Student: The target is the laminin IV type A domain of mouse basement membrane-specific heparan sulfate proteoglycan core protein.

Target sequence: AQVLGASEQPSQFSLSNAAGTHTTSEGVSSPAPGELSFSSFHNLLSEPYFWSLPASFRGDKVTSYGGELRFTVMQRPRPSSAPLHRQPLVVLQGNNIVLEHHASRDPSPGQPSNFIVPFQEQAWQRPDGQPATREHLLMALAGIDALLIQASYTQQPAESRLSGISMDVAVPENTGQDSAREVEQ

Starting nanobody, numbered sequentially along the chain: EVQLVESGGGVVQPGGSLRLSCAASGFTISKYVMSWVRQAPGKGPEWVSSISQGRPLTLYADSVKGRFTISRDNSKNTLYLQMNSLRPEDTALYYCARDAKIFNPSPPYYSSQGTLVTVSS

This is the structural model for those sequences.
Amino acid sequence: AQVLGASEQPSQFSLSNAAGTHTTSEGVSSPAPGELSFSSFHNLLSEPYFWSLPASFRGDKVTSYGGELRFTVMQRPRPSSAPLHRQPLVVLQGNNIVLEHHASRDPSPGQPSNFIVPFQEQAWQRPDGQPATREHLLMALAGIDALLIQASYTQQPAESRLSGISMDVAVPENTGQDSAREVEQ
Amino acid sequence: EVQLVESGGGVVQPGGSLRLSCAASGFTISKYVMSWVRQAPGKGPEWVSSISQGRPLTLYADSVKGRFTISRDNSKNTLYLQMNSLRPEDTALYYCARDAKIFNPSPPYYSSQGTLVTVSS
Repeated sequence: AQVLGASEQPSQFSLSNAAGTHTTSEGVSSPAPGELSFSSFHNLLSEPYFWSLPASFRGDKVTSYGGELRFTVMQRPRPSSAPLHRQPLVVLQGNNIVLEHHASRDPSPGQPSNFIVPFQEQAWQRPDGQPATREHLLMALAGIDALLIQASYTQQPAESRLSGISMDVAVPENTGQDSAREVEQ
Repeated sequence: EVQLVESGGGVVQPGGSLRLSCAASGFTISKYVMSWVRQAPGKGPEWVSSISQGRPLTLYADSVKGRFTISRDNSKNTLYLQMNSLRPEDTALYYCARDAKIFNPSPPYYSSQGTLVTVSS
């Protein structure tokens, strides 16, 4: 399998609310190689925000089925900031389908937390809370419009960092490896 | 400019079959997710089936799986819904739609009148 990694270029990332109606790349910085940071939440309204991954993660990624999305997040709230109502850790939007991955726990403030999110239907649900099917996941992956990673975890966040972003993608057919990631339809 | 014209509806007995067609103009259907949405009298819209852009991946509402088949003919720019084993609860006005949300559809804005399917004895 091939691994798609994220560029360390801050200009390829943005922060977006879930609806996509407010998106900004201003204030995204790279404090260390391979690490992105955003601290300008005070310029934004108090609603949840997400890292919107670069264009290289969009389009036909059906061959990511059976693989994983991997990343590390760190978050710091402002003092006494109240937690947000439950938000998905990852939002996958594609082919008019929205699917959500919900983590079992939020990252502890100030501590990097590693996540592995499988592209298997058991890890995903619809926005109404119903489980995703394999067919839903394959459809979404076949035409990704947005791949979002939760950036804010409290009502007044101070900082969000994102690093270690990689996603399994299959190489074209001459790898010689087993076909565990083939599209079944 | 963009037009969708549905046809093929009618009155049929339970257990019967119908094939709906949706002729599209002003755009190429293979470049968009195309869907069938239905609306029974006095009810909100219900997503029925979708076919993905490019790849012919298909999805169906649980209520129609195994009975309905969505397809398209790119050379005729036409979307189809083959409906088999029809039941009275399938009675509705059927619309084809471009870009309809799959889990929570809105009524179509640029579809024509739809095509009425009535399943009754």

Tutor: All structures and effects on binding here are a prediction model's presumably reasonable guesses, not measurements.

Student: Would the binder mutant I102Y outcompete the starting design, our first reference?

Tutor: No, it is predicted to lose. I102 rests against the target's N96 and I97, with a hydrogen bond between its backbone and that of N96. Tyrosine touches target N96 and V98 but lacks that bond. The pose shifts, and the binder's F103 leaves target I97, R126 and H136, so the larger ring may be displacing the loop.

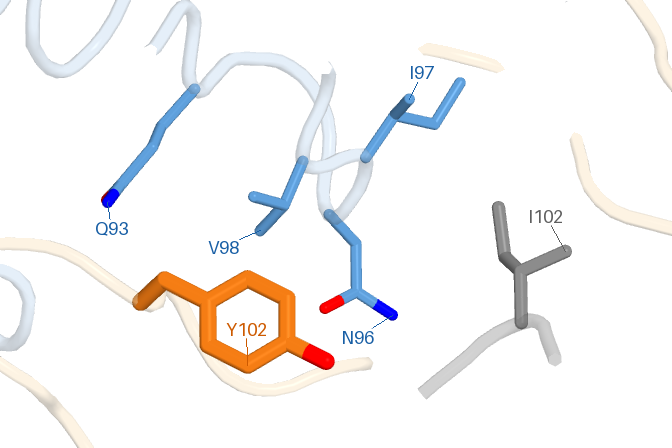
I102Y near target N96, I97 and V98, with the old binder overlaid on the new pose, the old side chain gray, the new one orange and target residues blue. These views use one predicted model apiece and draw its polar contacts as dashes; the description keeps to bonds found in a majority of the models.

Student: Could S52L, I102L and F103I together cost the binder some grip?

Tutor: Yes, the predicted grip loosens greatly. In the reference, S52 touches target M139, while I102 and F103 both lean on target I97. The mutant cannot be placed reliably, so no new contacts tell us which mutation does the harm.

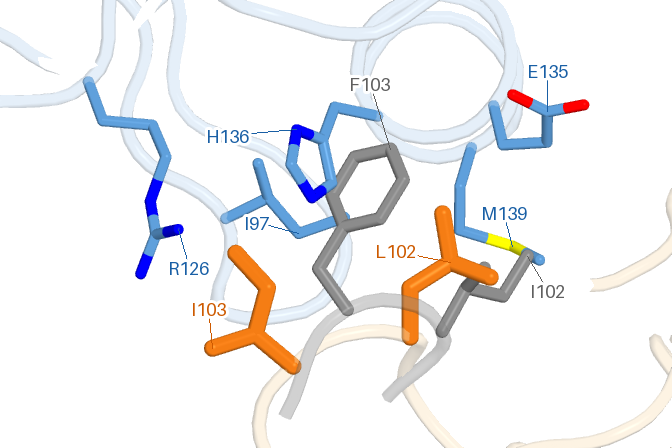
F103I and I102L with target I97, R126 and H136, the old binder overlaid on the new pose.

Student: With A100L, is binding tightened or loosened?

Tutor: Tightened, according to the prediction, and this mutant becomes the reference. Alanine and leucine both make a backbone hydrogen bond to target N96. The pose shifts, but the larger side chain finds no new partner, so the contacts leave the gain unexplained.

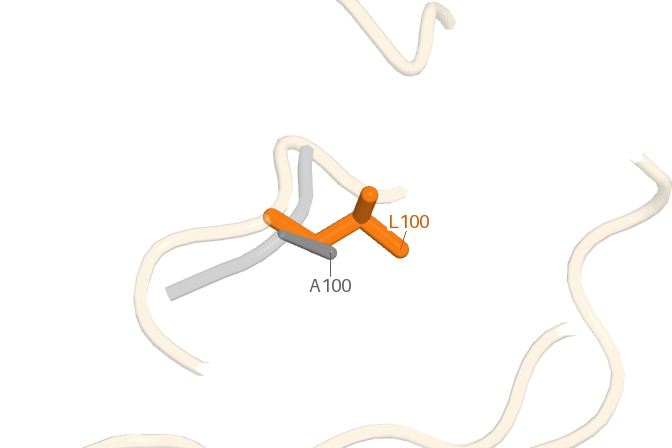
A100L, with no target residue near enough to draw.

Student: Compare I51Y with the reference: which binds more tightly?

Tutor: Neither; their predicted binding looks equivalent, and the reference stays. Both side chains only graze target M139, while the binder's K101 picks up a contact with target N96. Position 51 seems peripheral enough to accommodate tyrosine.

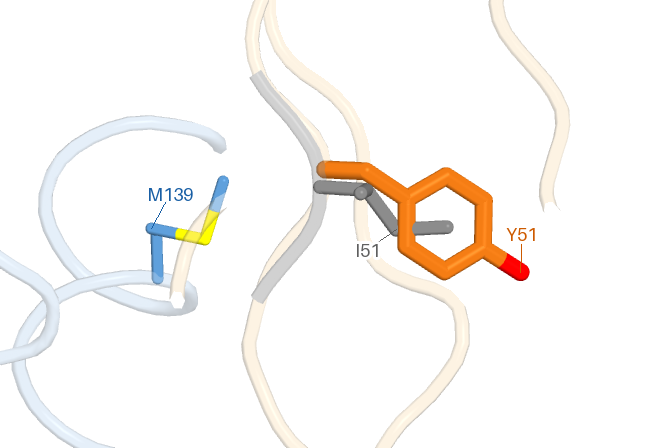
I51Y beside target M139.

Student: Would F103D outcompete the reference?

Tutor: No, it is expected to lose. The phenylalanine lies against target I97, L99, R126 and H136. Aspartate keeps only R126, forming a salt bridge with it, and the binder's I102 loses its backbone bond to target N96. In this background, the charge pair apparently does not repay the lost packing.

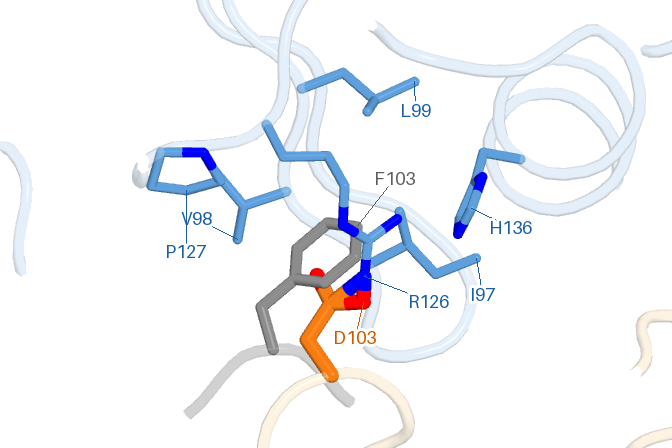
F103D among target I97, L99, R126 and H136.

Student: Could D99I cost the binder some of its hold?

Tutor: Yes, the modelled hold loosens. D99 only brushes target N96, whereas isoleucine makes a backbone hydrogen bond to it, and the binder's Q53 gains a hydrogen bond to target N95. These gains do not explain a loss. Perhaps aspartate helps shape the binder's own loop.

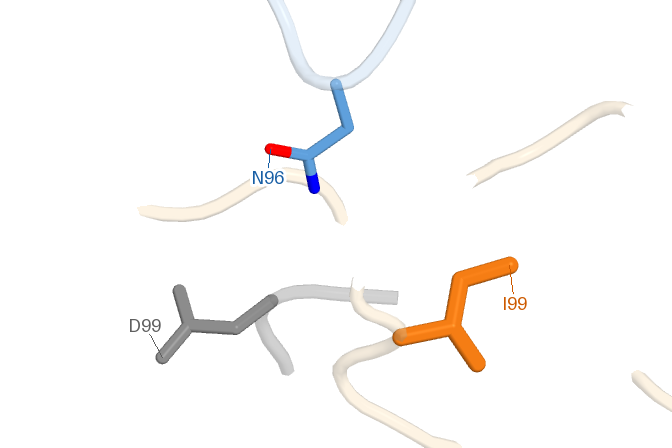
D99I beside target N96.

Student: With Q53S, L57V and D99N, is binding tightened or loosened?

Tutor: Loosened, by the look of the prediction. Serine hydrogen-bonds to target N95, which Q53 hardly reaches. Valine keeps leucine's contact with target L138 and adds M139, A142 and V183, while position 99 stays marginal. However, the binder's I102 loses its backbone bond to target N96, and its L59 leaves target M139. No single mutation can be blamed.

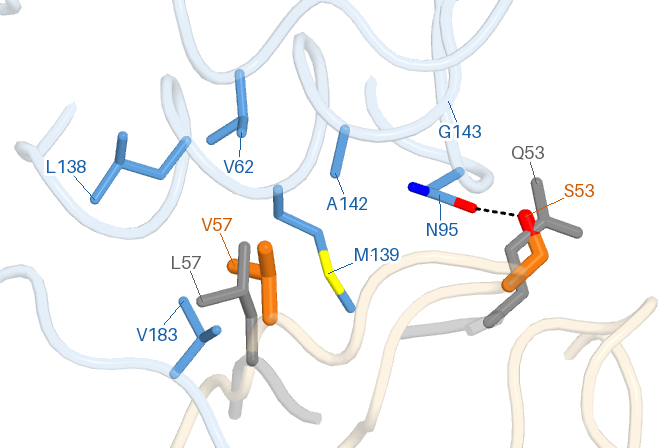
L57V and Q53S with target N95, L138, M139 and A142.

Student: Between L57F and the reference, which binds more tightly?

Tutor: The reference, by a slight predicted margin. Leucine touches target L138, and the ring extends that to V62, M139, A142, S179 and R181. Meanwhile the binder's R55 abandons target D60 and V62 for T175 and D178. The extra bulk may be pushing that arginine out of a better arrangement.

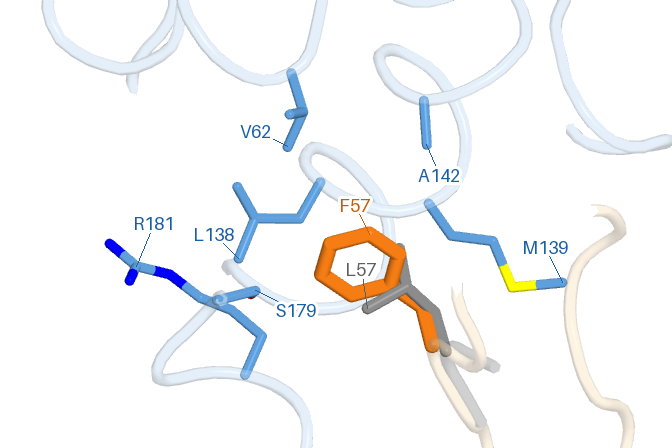
L57F among target V62, L138, M139 and A142.

Student: Would a mutant with V33A, L57I and F103D outcompete the reference?

Tutor: Yes, it is predicted to, and all three mutations join A100L in the new reference. Alanine keeps valine's contact with target N95 but drops N96. Isoleucine adds target M139 and A180 to L138, and D103 trades the ring's packing for a salt bridge with target R126. Since F103D alone is unfavorable, its effect may depend on the other mutations, or they may simply outweigh it.

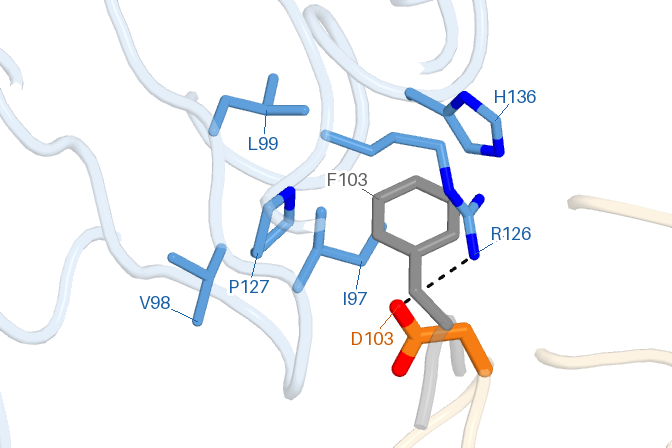
F103D with target I97, L99, R126 and H136.

Student: Could Q53R cost the binder some grip?

Tutor: No, the computed grip tightens, and this mutant is now the reference. Like glutamine, arginine makes a backbone hydrogen bond to target N95 and lies against G143, but its long, positive side chain also pairs with D145 on a target strand. That salt bridge probably explains the gain, even though the binder's L100 loses its backbone bond to target N96.

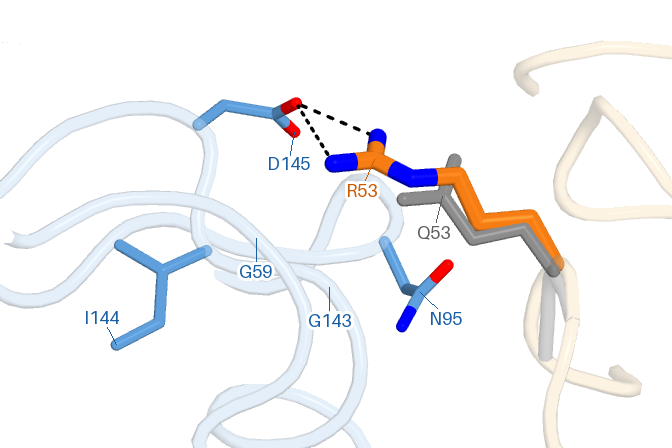
Q53R near target N95, G143 and D145.

Student: With S52Q, R53V and K101T, is binding tightened or loosened?

Tutor: Greatly loosened, in the prediction. In the reference, S52 sits against target N95 and M139, R53 pairs with target D145, and K101 skims target N96. The mutant has no trustworthy pose. Valine cannot form a salt bridge, but its share of the damage cannot be separated from the others.

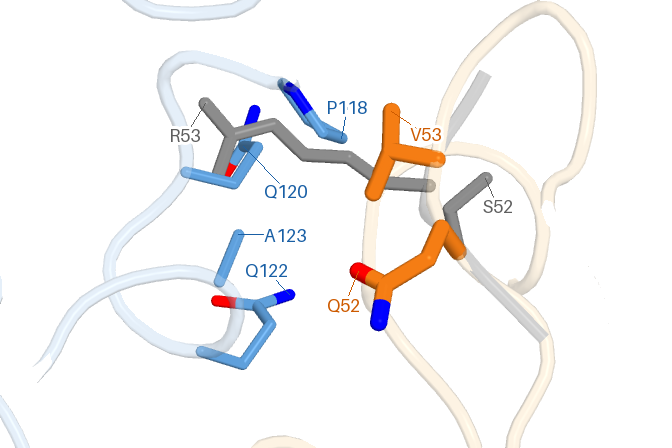
R53V and S52Q with target P118, Q120, Q122 and A123, the old binder overlaid on the new pose.

Student: Compare D99H with the reference: which binds more tightly?

Tutor: The reference, by a wide predicted margin. Histidine presses against target N96 and hydrogen-bonds to it, where aspartate scarcely touches. But the pose moves: the binder's I102 leaves target I97, and its D103 loses target R126 and ends up near the like charge of target D145. The local gain seems to come at the expense of the rest of the loop.

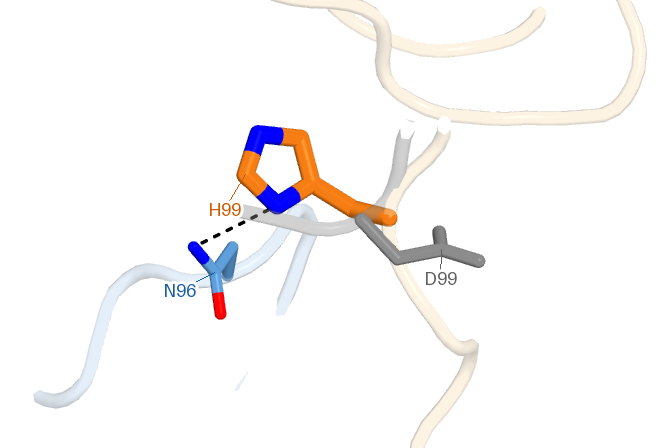
D99H beside target N96.

Student: Would I51M outcompete the reference?

Tutor: Plausibly not; they are predicted to be evenly matched, so the reference stands. Isoleucine grazes target M139, while methionine reaches Q185 at the end of the target chain. Neighboring binder residues also gain contacts with that tail, and S52 loses target M139, with no evident net effect.

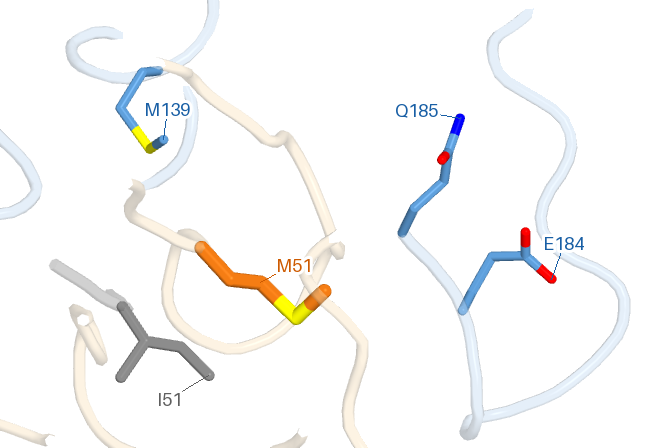
I51M with target M139, E184 and Q185.

Student: Could R55L weaken the binder's grip?

Tutor: Yes, the predicted grip loosens sharply. Arginine forms a salt bridge with target D60 and lies along V62. Leucine has no charge to offer D60 and instead meets target R181 and E184, while the binder's S52 loses target N95. This suggests that the charge pair is an anchor which tail contacts cannot replace.

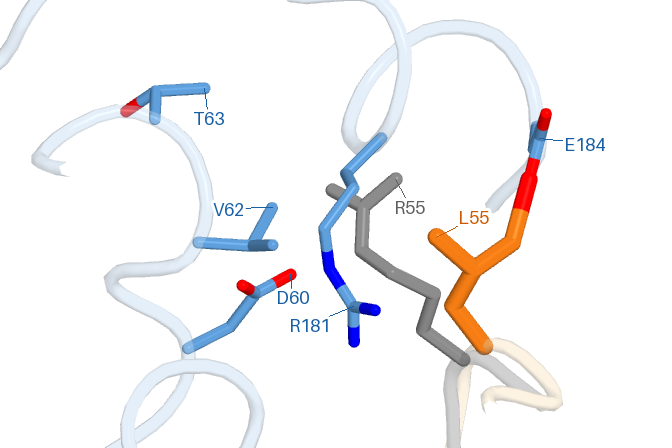
R55L with target D60, V62, R181 and E184.

Student: With L100A, is binding tightened or loosened?

Tutor: Seemingly neither, as modelled, and the reference keeps leucine. Either residue only brushes target N96. The binder's R98 gains a backbone bond to N96, while its S52 loses target M139. Whatever leucine contributes in the starting background, it appears dispensable in this one.

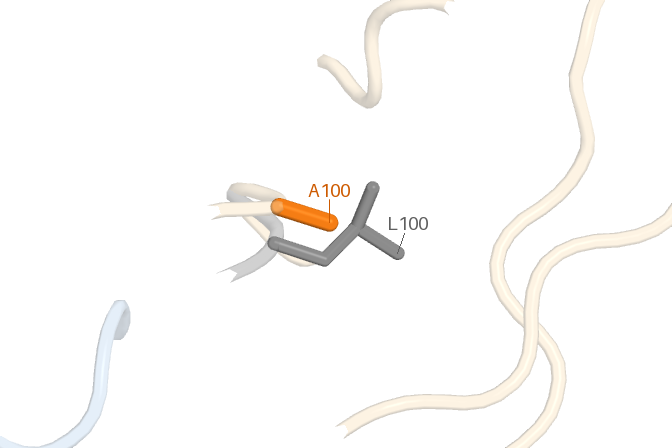
L100A, with no target residue close enough to show.

Student: Which binds more tightly, the reference or a mutant with I51L, T58Y and D99L?

Tutor: The reference is expected to. Before and after, these positions hover at the edge of contact: 51 by target M139, 58 by E135 and M139, and 99 by N96. The binder's A33 and S52 both lose target N95, which may outweigh gains elsewhere, but the responsible mutation is unclear.

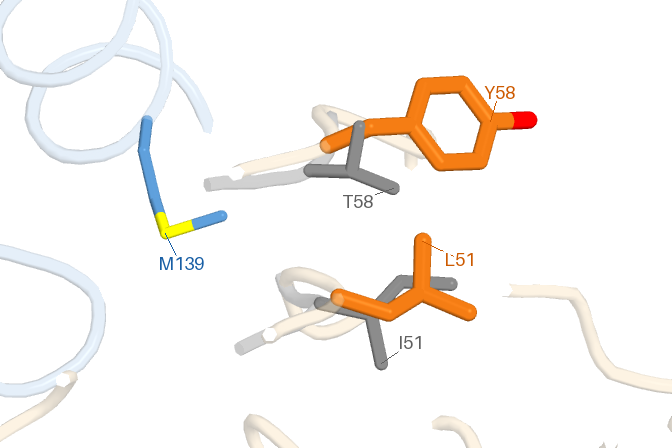
T58Y and I51L near target M139.

Student: Would I51W outcompete the reference?

Tutor: No, the prediction has it losing. Where isoleucine skims target M139, tryptophan meets E182 in the tail, and the binder's S52 comes away from target N95. Since tyrosine and methionine are tolerated here, the still larger tryptophan may be just enough to disturb its neighbor.

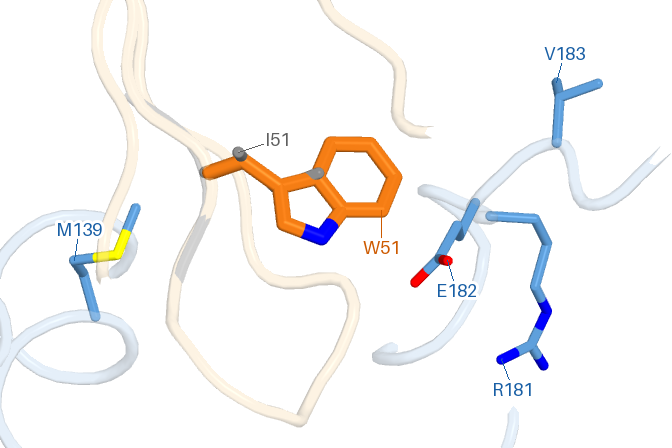
I51W with target M139, R181 and E182, the old binder overlaid on the new pose.

Student: Could S52L alone cost the binder some grip?

Tutor: Yes, the computed grip loosens drastically. Serine nestles against target N95 and M139, and with leucine no reliable pose emerges. The same happens in both combinations that enlarge position 52, so there is probably room only for a small side chain.

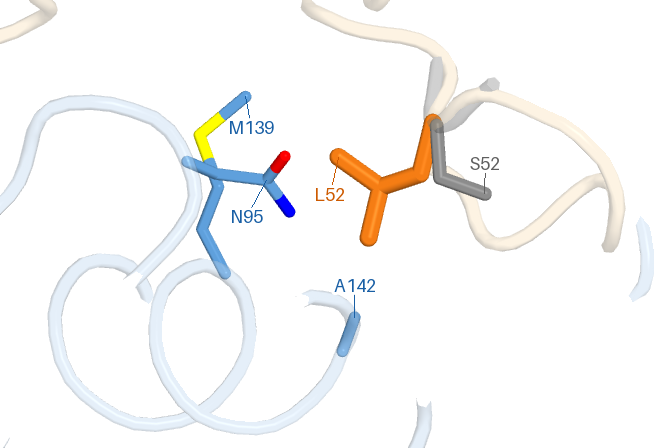
S52L with target N95, M139 and A142, the old binder overlaid on the new pose.

Student: With R53T, is binding tightened or loosened?

Tutor: Loosened a great deal, by prediction. Threonine keeps the backbone bond to target N95 and adds further hydrogen bonding there, but gives up the G143 contact and the D145 salt bridge, and the pose shifts. A short polar residue apparently cannot replace arginine's reach and charge.

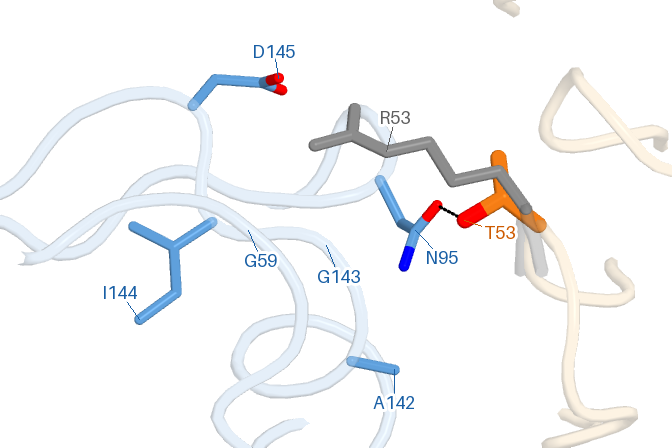
R53T near target N95, G143 and D145.

Student: Which design comes out best overall?

Tutor: The one carrying V33A, Q53R, L57I, A100L and F103D. Its predicted binding is far better than the start's, and its interface is modelled with confidence.

Its sequence: EVQLVESGGGVVQPGGSLRLSCAASGFTISKYAMSWVRQAPGKGPEWVSSISRGRPITLYADSVKGRFTISRDNSKNTLYLQMNSLRPEDTALYYCARDLKIDNPSPPYYSSQGTLVTVSS

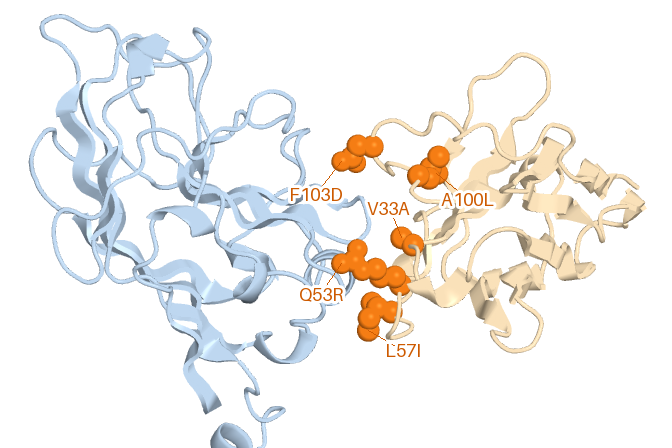
The whole final complex, with the target pale blue, the binder pale orange and side chains that differ from the start as orange spheres.

Student: So what does this target want from a binder?

Tutor: The predictions favor charge pairs around modest hydrophobic contacts. The clearest preferences are arginines at binder positions 53 and 55, facing target D145 and D60. Aspartate at 103 pairs with target R126, though it is favored only in company with A33 and I57.

For packing, they favor medium aliphatic side chains: I57 against the target's helical L138, M139 and A142, and I102 against target I97. The binder's L59 rests on target E135 and H136, but is never varied. Beside target N95, the best design has small residues, A33 and S52.

They disfavor enlarging binder position 52, shortening either arginine, tyrosine at 102, tryptophan at 51 and, slightly, phenylalanine at 57. They also favor keeping the binder's D99, although it hardly meets the target. Extra contacts, especially with the target's tail, are no sign of tighter predicted binding when they displace the central ones.